# Nanobody design against Pal

The target was the bacterial peptidoglycan-associated lipoprotein Pal.

Target sequence: MVYFAYDKSIITTAFGEVIQKNYEWITENPDVQIQLEGHCDERGTNEYNLALGERRAKAVFDYLISLGASPSQFSLVSFGEERPADQGSNEVAWRKNRRVEFTRL

Starting nanobody, numbered sequentially along the chain: EVQLVESGGGLVQPGGSLRLSCTTSTSLSSILAMGWYRQAPGKQRELVASIISSGFTNYADSMKGRFTISRDNARNTVFLEMNNLTTEDTAVYYCNAAVLPRGEPMKNYWGQGTQVTVSS

Computed backbone of the complex, before any changes:
Amino acid sequence: MVYFAYDKSIITTAFGEVIQKNYEWITENPDVQIQLEGHCDERGTNEYNLALGERRAKAVFDYLISLGASPSQFSLVSFGEERPADQGSNEVAWRKNRRVEFTRL
Amino acid sequence: EVQLVESGGGLVQPGGSLRLSCTTSTSLSSILAMGWYRQAPGKQRELVASIISSGFTNYADSMKGRFTISRDNARNTVFLEMNNLTTEDTAVYYCNAAVLPRGEPMKNYWGQGTQVTVSS
């Protein structure tokens, strides 16, 4: 999981290390297809959050490509605010929801 | 729907050069990534080079220094310049476009392929 601050799609150094570990596994498993899923907390419109989730997924994708990953090994999708990890309306829940998930297809 | 048309393949002698072109039916600015892949007889399709929307390029290790990917946004065209070709470069070369439509999963589009044959 890569996590984001409110209304941001910037990859921090700590989460750069998460992406690096996933990259290493991904290159060792070239036949596996990986879906990058962008997610947001509930604040804002559905349309806004759909776009924000896309930007988050794209940021992780671009990072993986910069490490040397093949674009064709990935699928990207945004769920916006529609797939919360925690349904609460508070910062504890919102932090868990502002994320990009790596899903094996 | 995104259509991709490759051109520029053909027969070339070892040490020779070719320039492949891939023209898209949509603006390159709306495309997440473009790439060139190749498949030789009896082998798996492999990445040759890719270029993402920011302009960052990536190359398979064996192609570094010999191949160059570039784009012309005005003509919706991505190029692959291939130099110092060897018989091991003989393959069908495919253009790929990765598109992320609003509200839909990423989609990959592939061209029909263009044959590159390196033979003395």

All structures and binding effects described here were computed, not measured.

## Step 1: G103P+M106D

With G103P+M106D, predicted affinity fell sharply from that of the starting design. Both positions lay in the nanobody's CDR3, where the G103 backbone had hydrogen-bonded to Pal E54, while M106 had rested against Pal S75 and L76 and paired with the latter's backbone. The variant could not be placed reliably. Either proline's missing amide hydrogen or a charge in place of methionine could have been responsible.

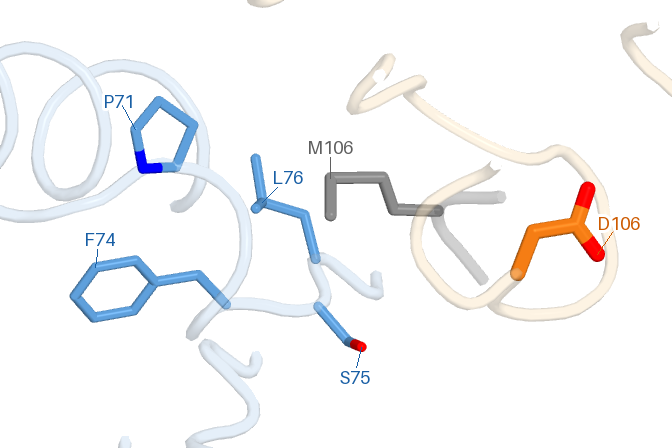
M106D beside Pal P71, F74, S75 and L76, with the old side chain in gray, the new one in orange and target residues in blue. Dashes in these pictures mark polar contacts in a single prediction; only those that persist from model to model count as bonds in the text.

## Step 2: A33G+L100D

A33G+L100D sent computed binding far down. A33 in CDR1 had touched Pal F61 and P71, and L100 in CDR3 had lain against Pal E54 and L76. No dependable complex emerged. Both mutations removed nonpolar surface, and aspartate may also have repelled Pal E54.

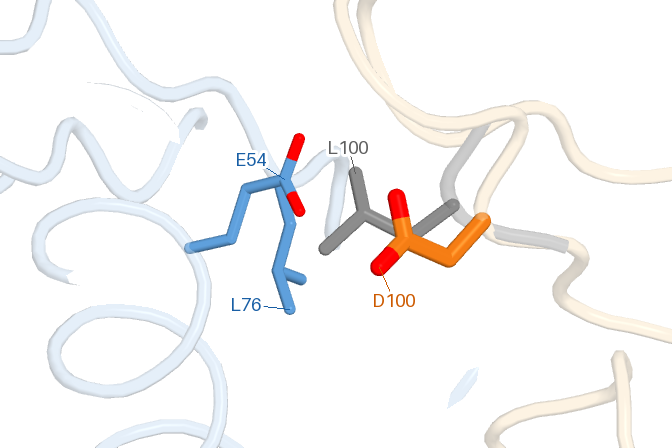
L100D shown with Pal E54 and L76.

## Step 3: L100V

L100V lowered predicted affinity steeply. The nanobody again had no well-defined position on the target. Valine is hydrophobic like leucine, but shorter and branched nearer the backbone, so the contact with Pal E54 and L76 probably depended on reach and shape.

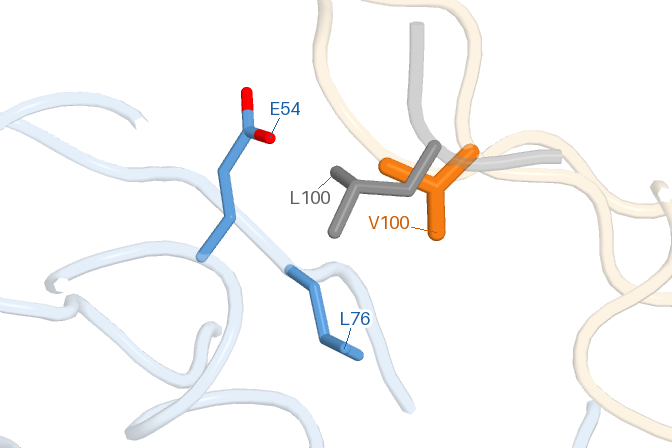
L100V next to Pal E54 and L76.

## Step 4: F56L

After F56L, computed binding was about the same, and the starting design was retained. Leucine at this CDR2 position met Pal S66 just as phenylalanine had, suggesting that the contact did not require an aromatic ring.

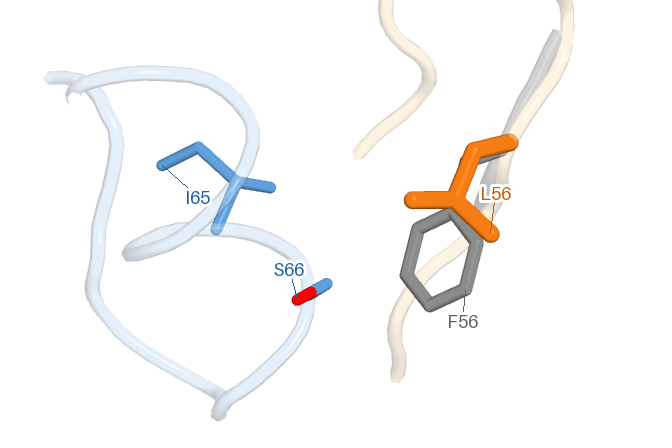
F56L alongside Pal I65 and S66.

## Step 5: L32F

L32F brought a large fall in predicted affinity. L32 in CDR1 had leaned on Pal K58, and with phenylalanine there was no trustworthy binding arrangement. The rigid ring may have been too bulky for this site.

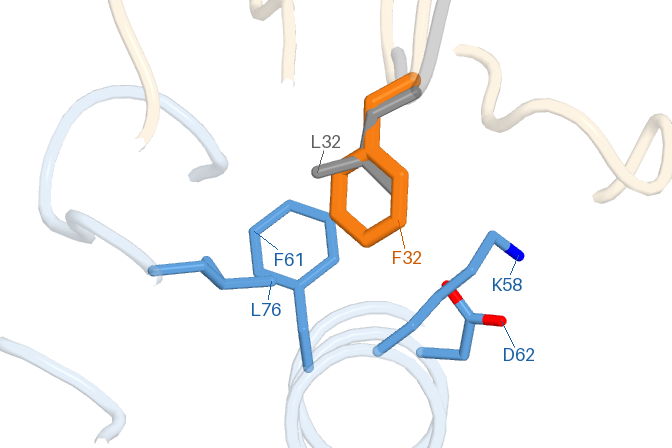
L32F among Pal K58, F61, D62 and L76.

## Step 6: L100F+P105R

With L100F+P105R, predicted affinity rose, and this variant became the best design so far. In CDR3, F100 kept leucine's contacts with Pal E54 and L76 and also reached Pal V77. R105 lay against that same valine, as proline had, and added a hydrogen bond to Pal Q35. Broader hydrophobic coverage of the target's strand and the new polar contact may both have helped, but this step did not separate them.

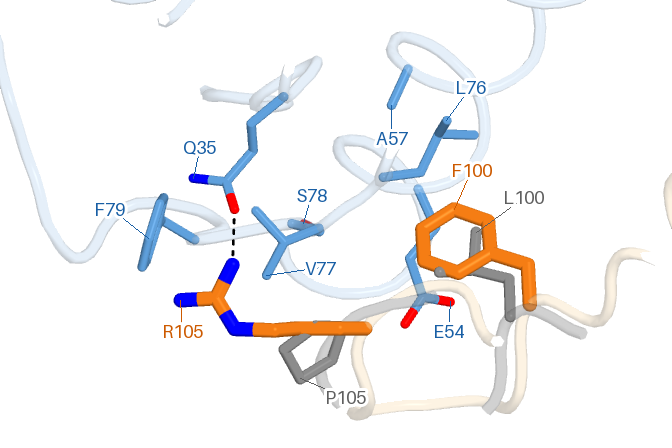
L100F+P105R with Pal Q35, E54, A57, L76, V77, S78 and F79.

## Step 7: A33L+F56Y

Computed binding went down when A33L+F56Y was added to the best design so far. L33 still touched Pal F61 and P71, while Y56 contacted Pal I65 and S66 and hydrogen-bonded to the serine's backbone. Despite some gains elsewhere, nanobody Y37 lost its bond to the Pal S72 backbone, and nanobody S50 and M106 parted from Pal P71 and S75, respectively. The larger side chains may have nudged the nanobody out of place.

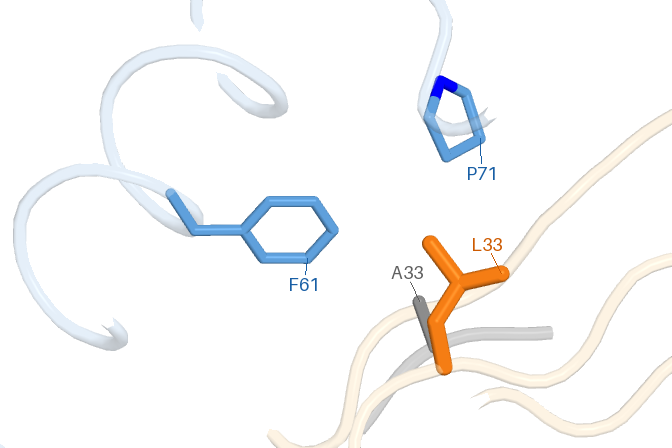
A33L beside Pal F61 and P71.

## Step 8: L32K

L32K left predicted affinity essentially unchanged and was not kept. Lysine preserved the contacts with Pal K58 and F61 that leucine made in the best design so far, and formed a salt bridge with Pal D62. However, nanobody S53 lost its hydrogen bond to Pal K58. That loss, or the cost of stripping water from the charges, may have offset the bridge.

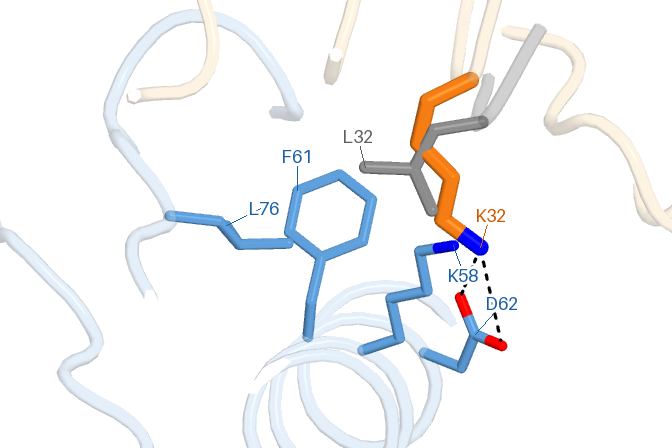
L32K shown with Pal K58, F61, D62 and L76.

## Step 9: R105G

Predicted affinity fell with R105G. Arginine had hydrogen-bonded to Pal Q35 and covered Pal V77, whereas glycine only grazed Pal L76 and V77. The side chain therefore appeared useful, although glycine may also have loosened CDR3.

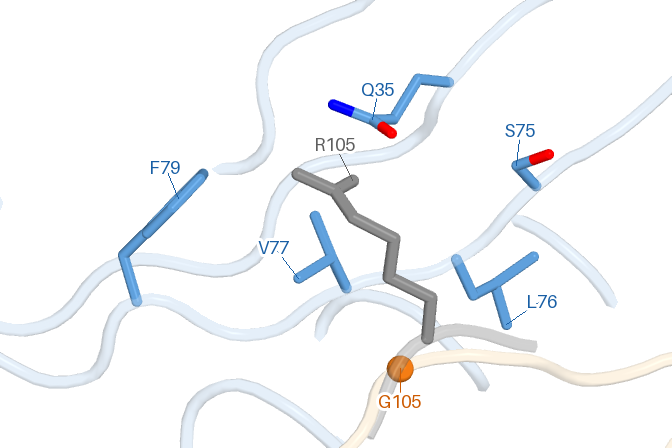
R105G near Pal Q35, S75, L76, V77 and F79.

## Step 10: R102H

R102H raised predicted affinity and joined L100F+P105R in the best design so far. Arginine at this CDR3 position had touched Pal A51 and formed a salt bridge with Pal E54. Histidine instead hydrogen-bonded to Pal E47 and E54 and nestled against Pal L50, A51 and E54. A compact polar ring apparently suited this acidic helical surface better than a long, flexible, charged chain.

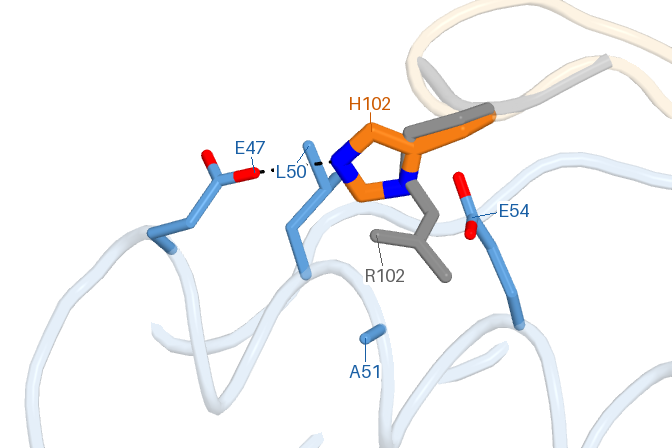
R102H alongside Pal E47, L50, A51 and E54.

## Step 11: L32I

Computed binding went up with L32I, which was carried into the best design so far. Isoleucine touched Pal K58 and F61, as leucine had, so the contacts did not explain the gain. Its different branching may have given a closer fit or a steadier CDR1.

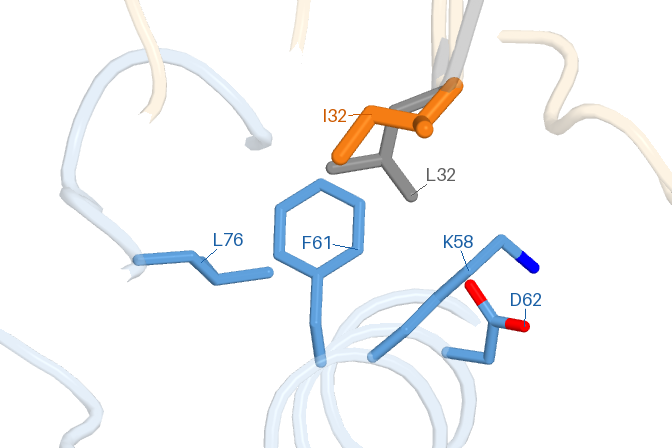
L32I among Pal K58, F61, D62 and L76.

## Step 12: S50R+N108A

S50R+N108A made predicted affinity fall sharply. R50 in CDR2 kept serine's contact with Pal P71, while A108 in CDR3 gave up asparagine's faint contacts with Pal P71, S72 and F74. Nanobody A33 also separated from Pal P71, and framework residue Y37 lost hydrogen bonds to Pal S70 and the Pal S72 backbone. Crowding by arginine was plausible, but neither mutation was tested alone.

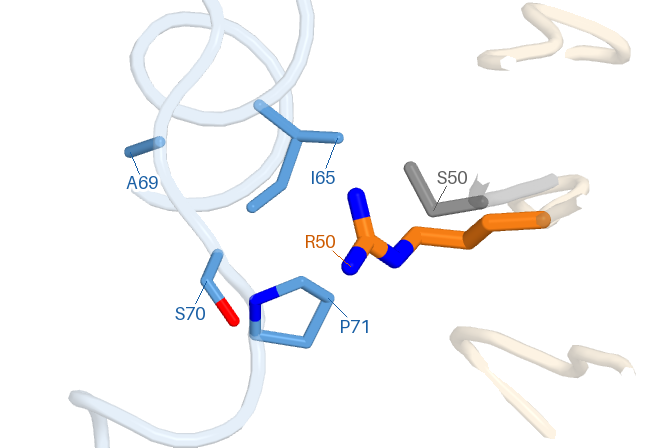
S50R next to Pal I65, A69, S70 and P71.

## Step 13: R105F

With R105F, computed binding held roughly level, and arginine was retained. Phenylalanine rested against Pal Q35 and V77 without arginine's hydrogen bond to the glutamine. Taken with R105G, this suggested that covering the patch mattered more than the charge or that particular bond.

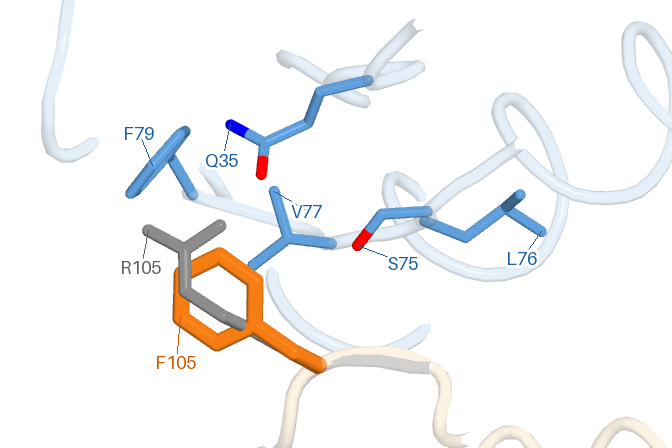
R105F shown with Pal Q35, S75, L76, V77 and F79.

## Step 14: M106Y

M106Y took computed binding down. Methionine had contacted Pal F61, S75 and L76 and made a backbone hydrogen bond with the leucine. Tyrosine stayed against the strand and bonded to the backbones of Pal P71 and F74, but lost both the pairing with Pal L76 and the contact with Pal F61. Nanobody R105 also let go of Pal Q35 and V77, suggesting that the ring displaced this stretch of CDR3.

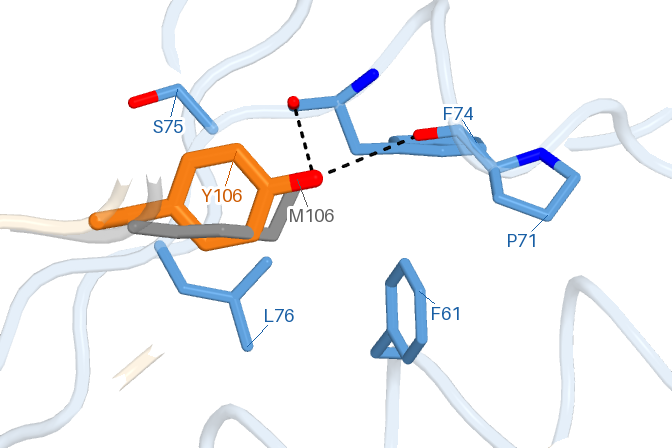
M106Y among Pal F61, P71, F74, S75 and L76.

## Step 15: I32T+E104W

Predicted affinity fell a long way with I32T+E104W. T32 kept isoleucine's contact with Pal F61 but not with Pal K58. In CDR3, E104 had only brushed Pal E54 and L76, whereas W104 made a backbone hydrogen bond with Pal S78. Meanwhile, nanobody S53 lost its bond to Pal K58, and nanobody H102 lost hold of Pal E47 and L50. These losses probably outweighed the new bond, though each mutation's share was unclear.

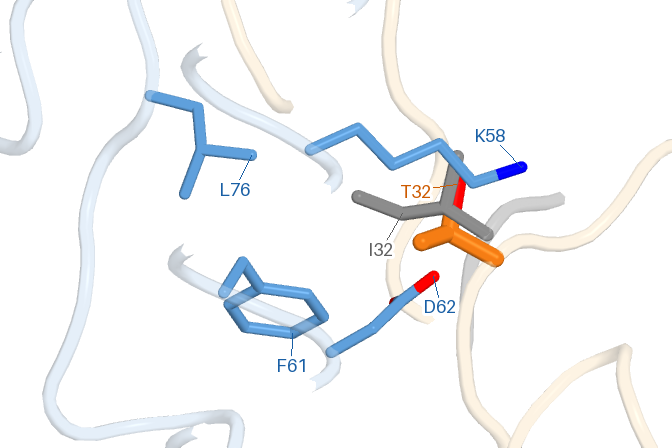
I32T beside Pal K58, F61, D62 and L76.

## Step 16: E104V

E104V drove computed binding far down. Like glutamate, valine made only marginal contact, in its case with Pal L76, V77 and S78. Yet nanobody H102 lost its hydrogen bond to Pal E47 and its contacts with Pal L50 and A51. Since both variants at position 104 disturbed that histidine, glutamate may have supported the loop shape that presented it to the helix.

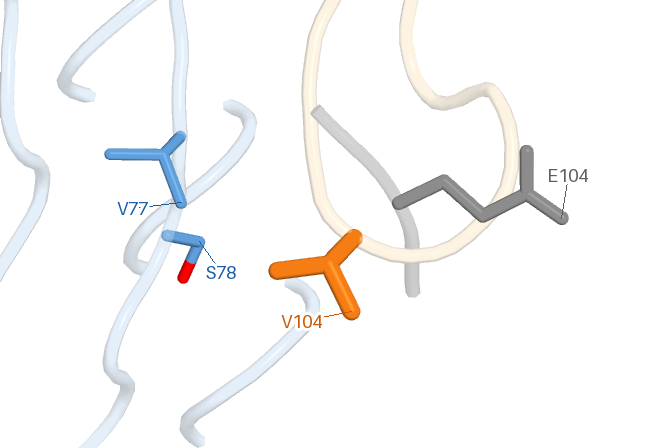
E104V near Pal V77 and S78.

## Step 17: F100G+N108L

F100G+N108L caused a steep fall in predicted affinity. F100 had covered Pal E54, L76 and V77, while N108 had skimmed Pal P71, S72 and F74. The variant yielded no reliable complex. Harm from removing the ring would fit the L100V result, but N108L may have contributed too.

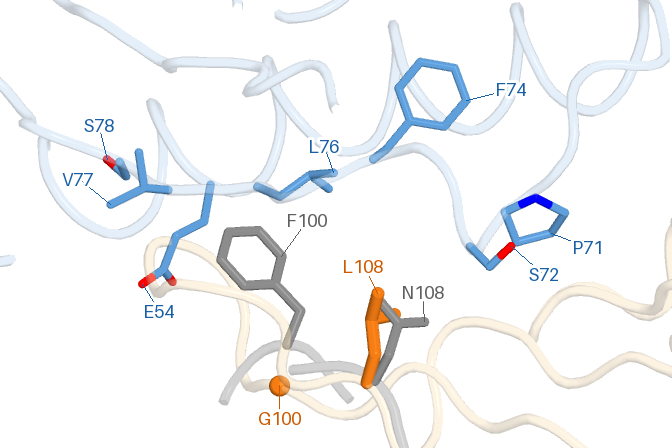
F100G+N108L overlaid on the earlier design's pose, with Pal E54, P71, S72, F74, L76, V77 and S78.

## Step 18: M106P

After M106P, computed binding went down heavily. Methionine had sat against Pal F61, S75 and L76, and the variant found no convincing placement. Proline cannot donate a backbone hydrogen bond and fits poorly in strands, so it probably disrupted the pairing with Pal L76 as well as removing methionine's reach.

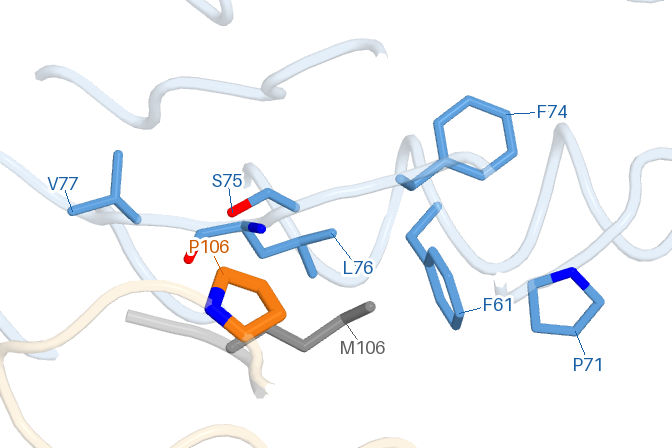
M106P overlaid on the earlier design's pose, with Pal F61, P71, F74, S75, L76 and V77.

## The final design and what Pal wants from a binder

The best design overall carried L32I+L100F+R102H+P105R. Its predicted affinity was far above that of the starting nanobody, and its interface was modelled with moderate confidence.

Final sequence: EVQLVESGGGLVQPGGSLRLSCTTSTSLSSIIAMGWYRQAPGKQRELVASIISSGFTNYADSMKGRFTISRDNARNTVFLEMNNLTTEDTAVYYCNAAVFPHGERMKNYWGQGTQVTVSS

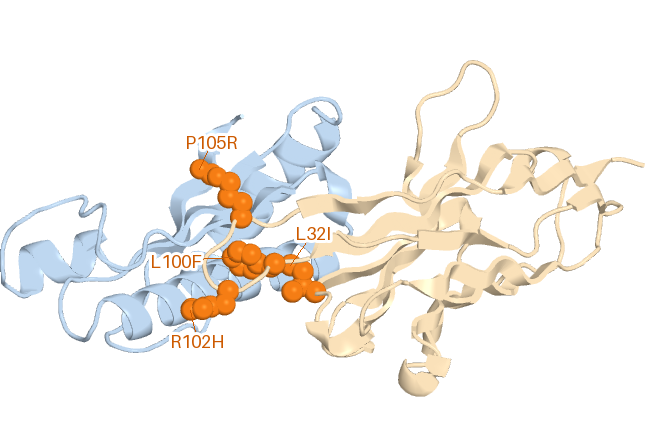
The whole final complex, with Pal in pale blue, the nanobody in pale orange and the side chains of L32I+L100F+R102H+P105R as orange spheres.

The predictions favored a CDR3 that spanned a Pal helix and strand. On the strand, they preferred a large hydrophobic residue at nanobody position 100 over Pal L76 and V77, a substantial side chain such as arginine or phenylalanine at 105, and methionine at 106 with its backbone paired to Pal L76. On the helix, they preferred histidine at 102 against Pal E47, L50, A51 and E54, with nanobody G103 and E104 left intact.

In CDR1, the favored design set isoleucine at 32 against Pal K58 and F61, and a small alanine at 33 against Pal F61 and P71. In CDR2, S50 met Pal P71, I52 met Pal D62 and I65, S53 bonded to Pal K58, and position 56 accepted phenylalanine or leucine. Framework Y37 added hydrogen bonds to Pal S70 and S72.

The predictions disfavored short side chains at nanobody position 100, phenylalanine at 32, valine at 104, glycine at 105, and proline or tyrosine at 106. Added bulk at 33 or 50 also looked risky, though it was tried only alongside other mutations. New hydrogen bonds or salt bridges did not raise predicted affinity when established contacts were lost in exchange.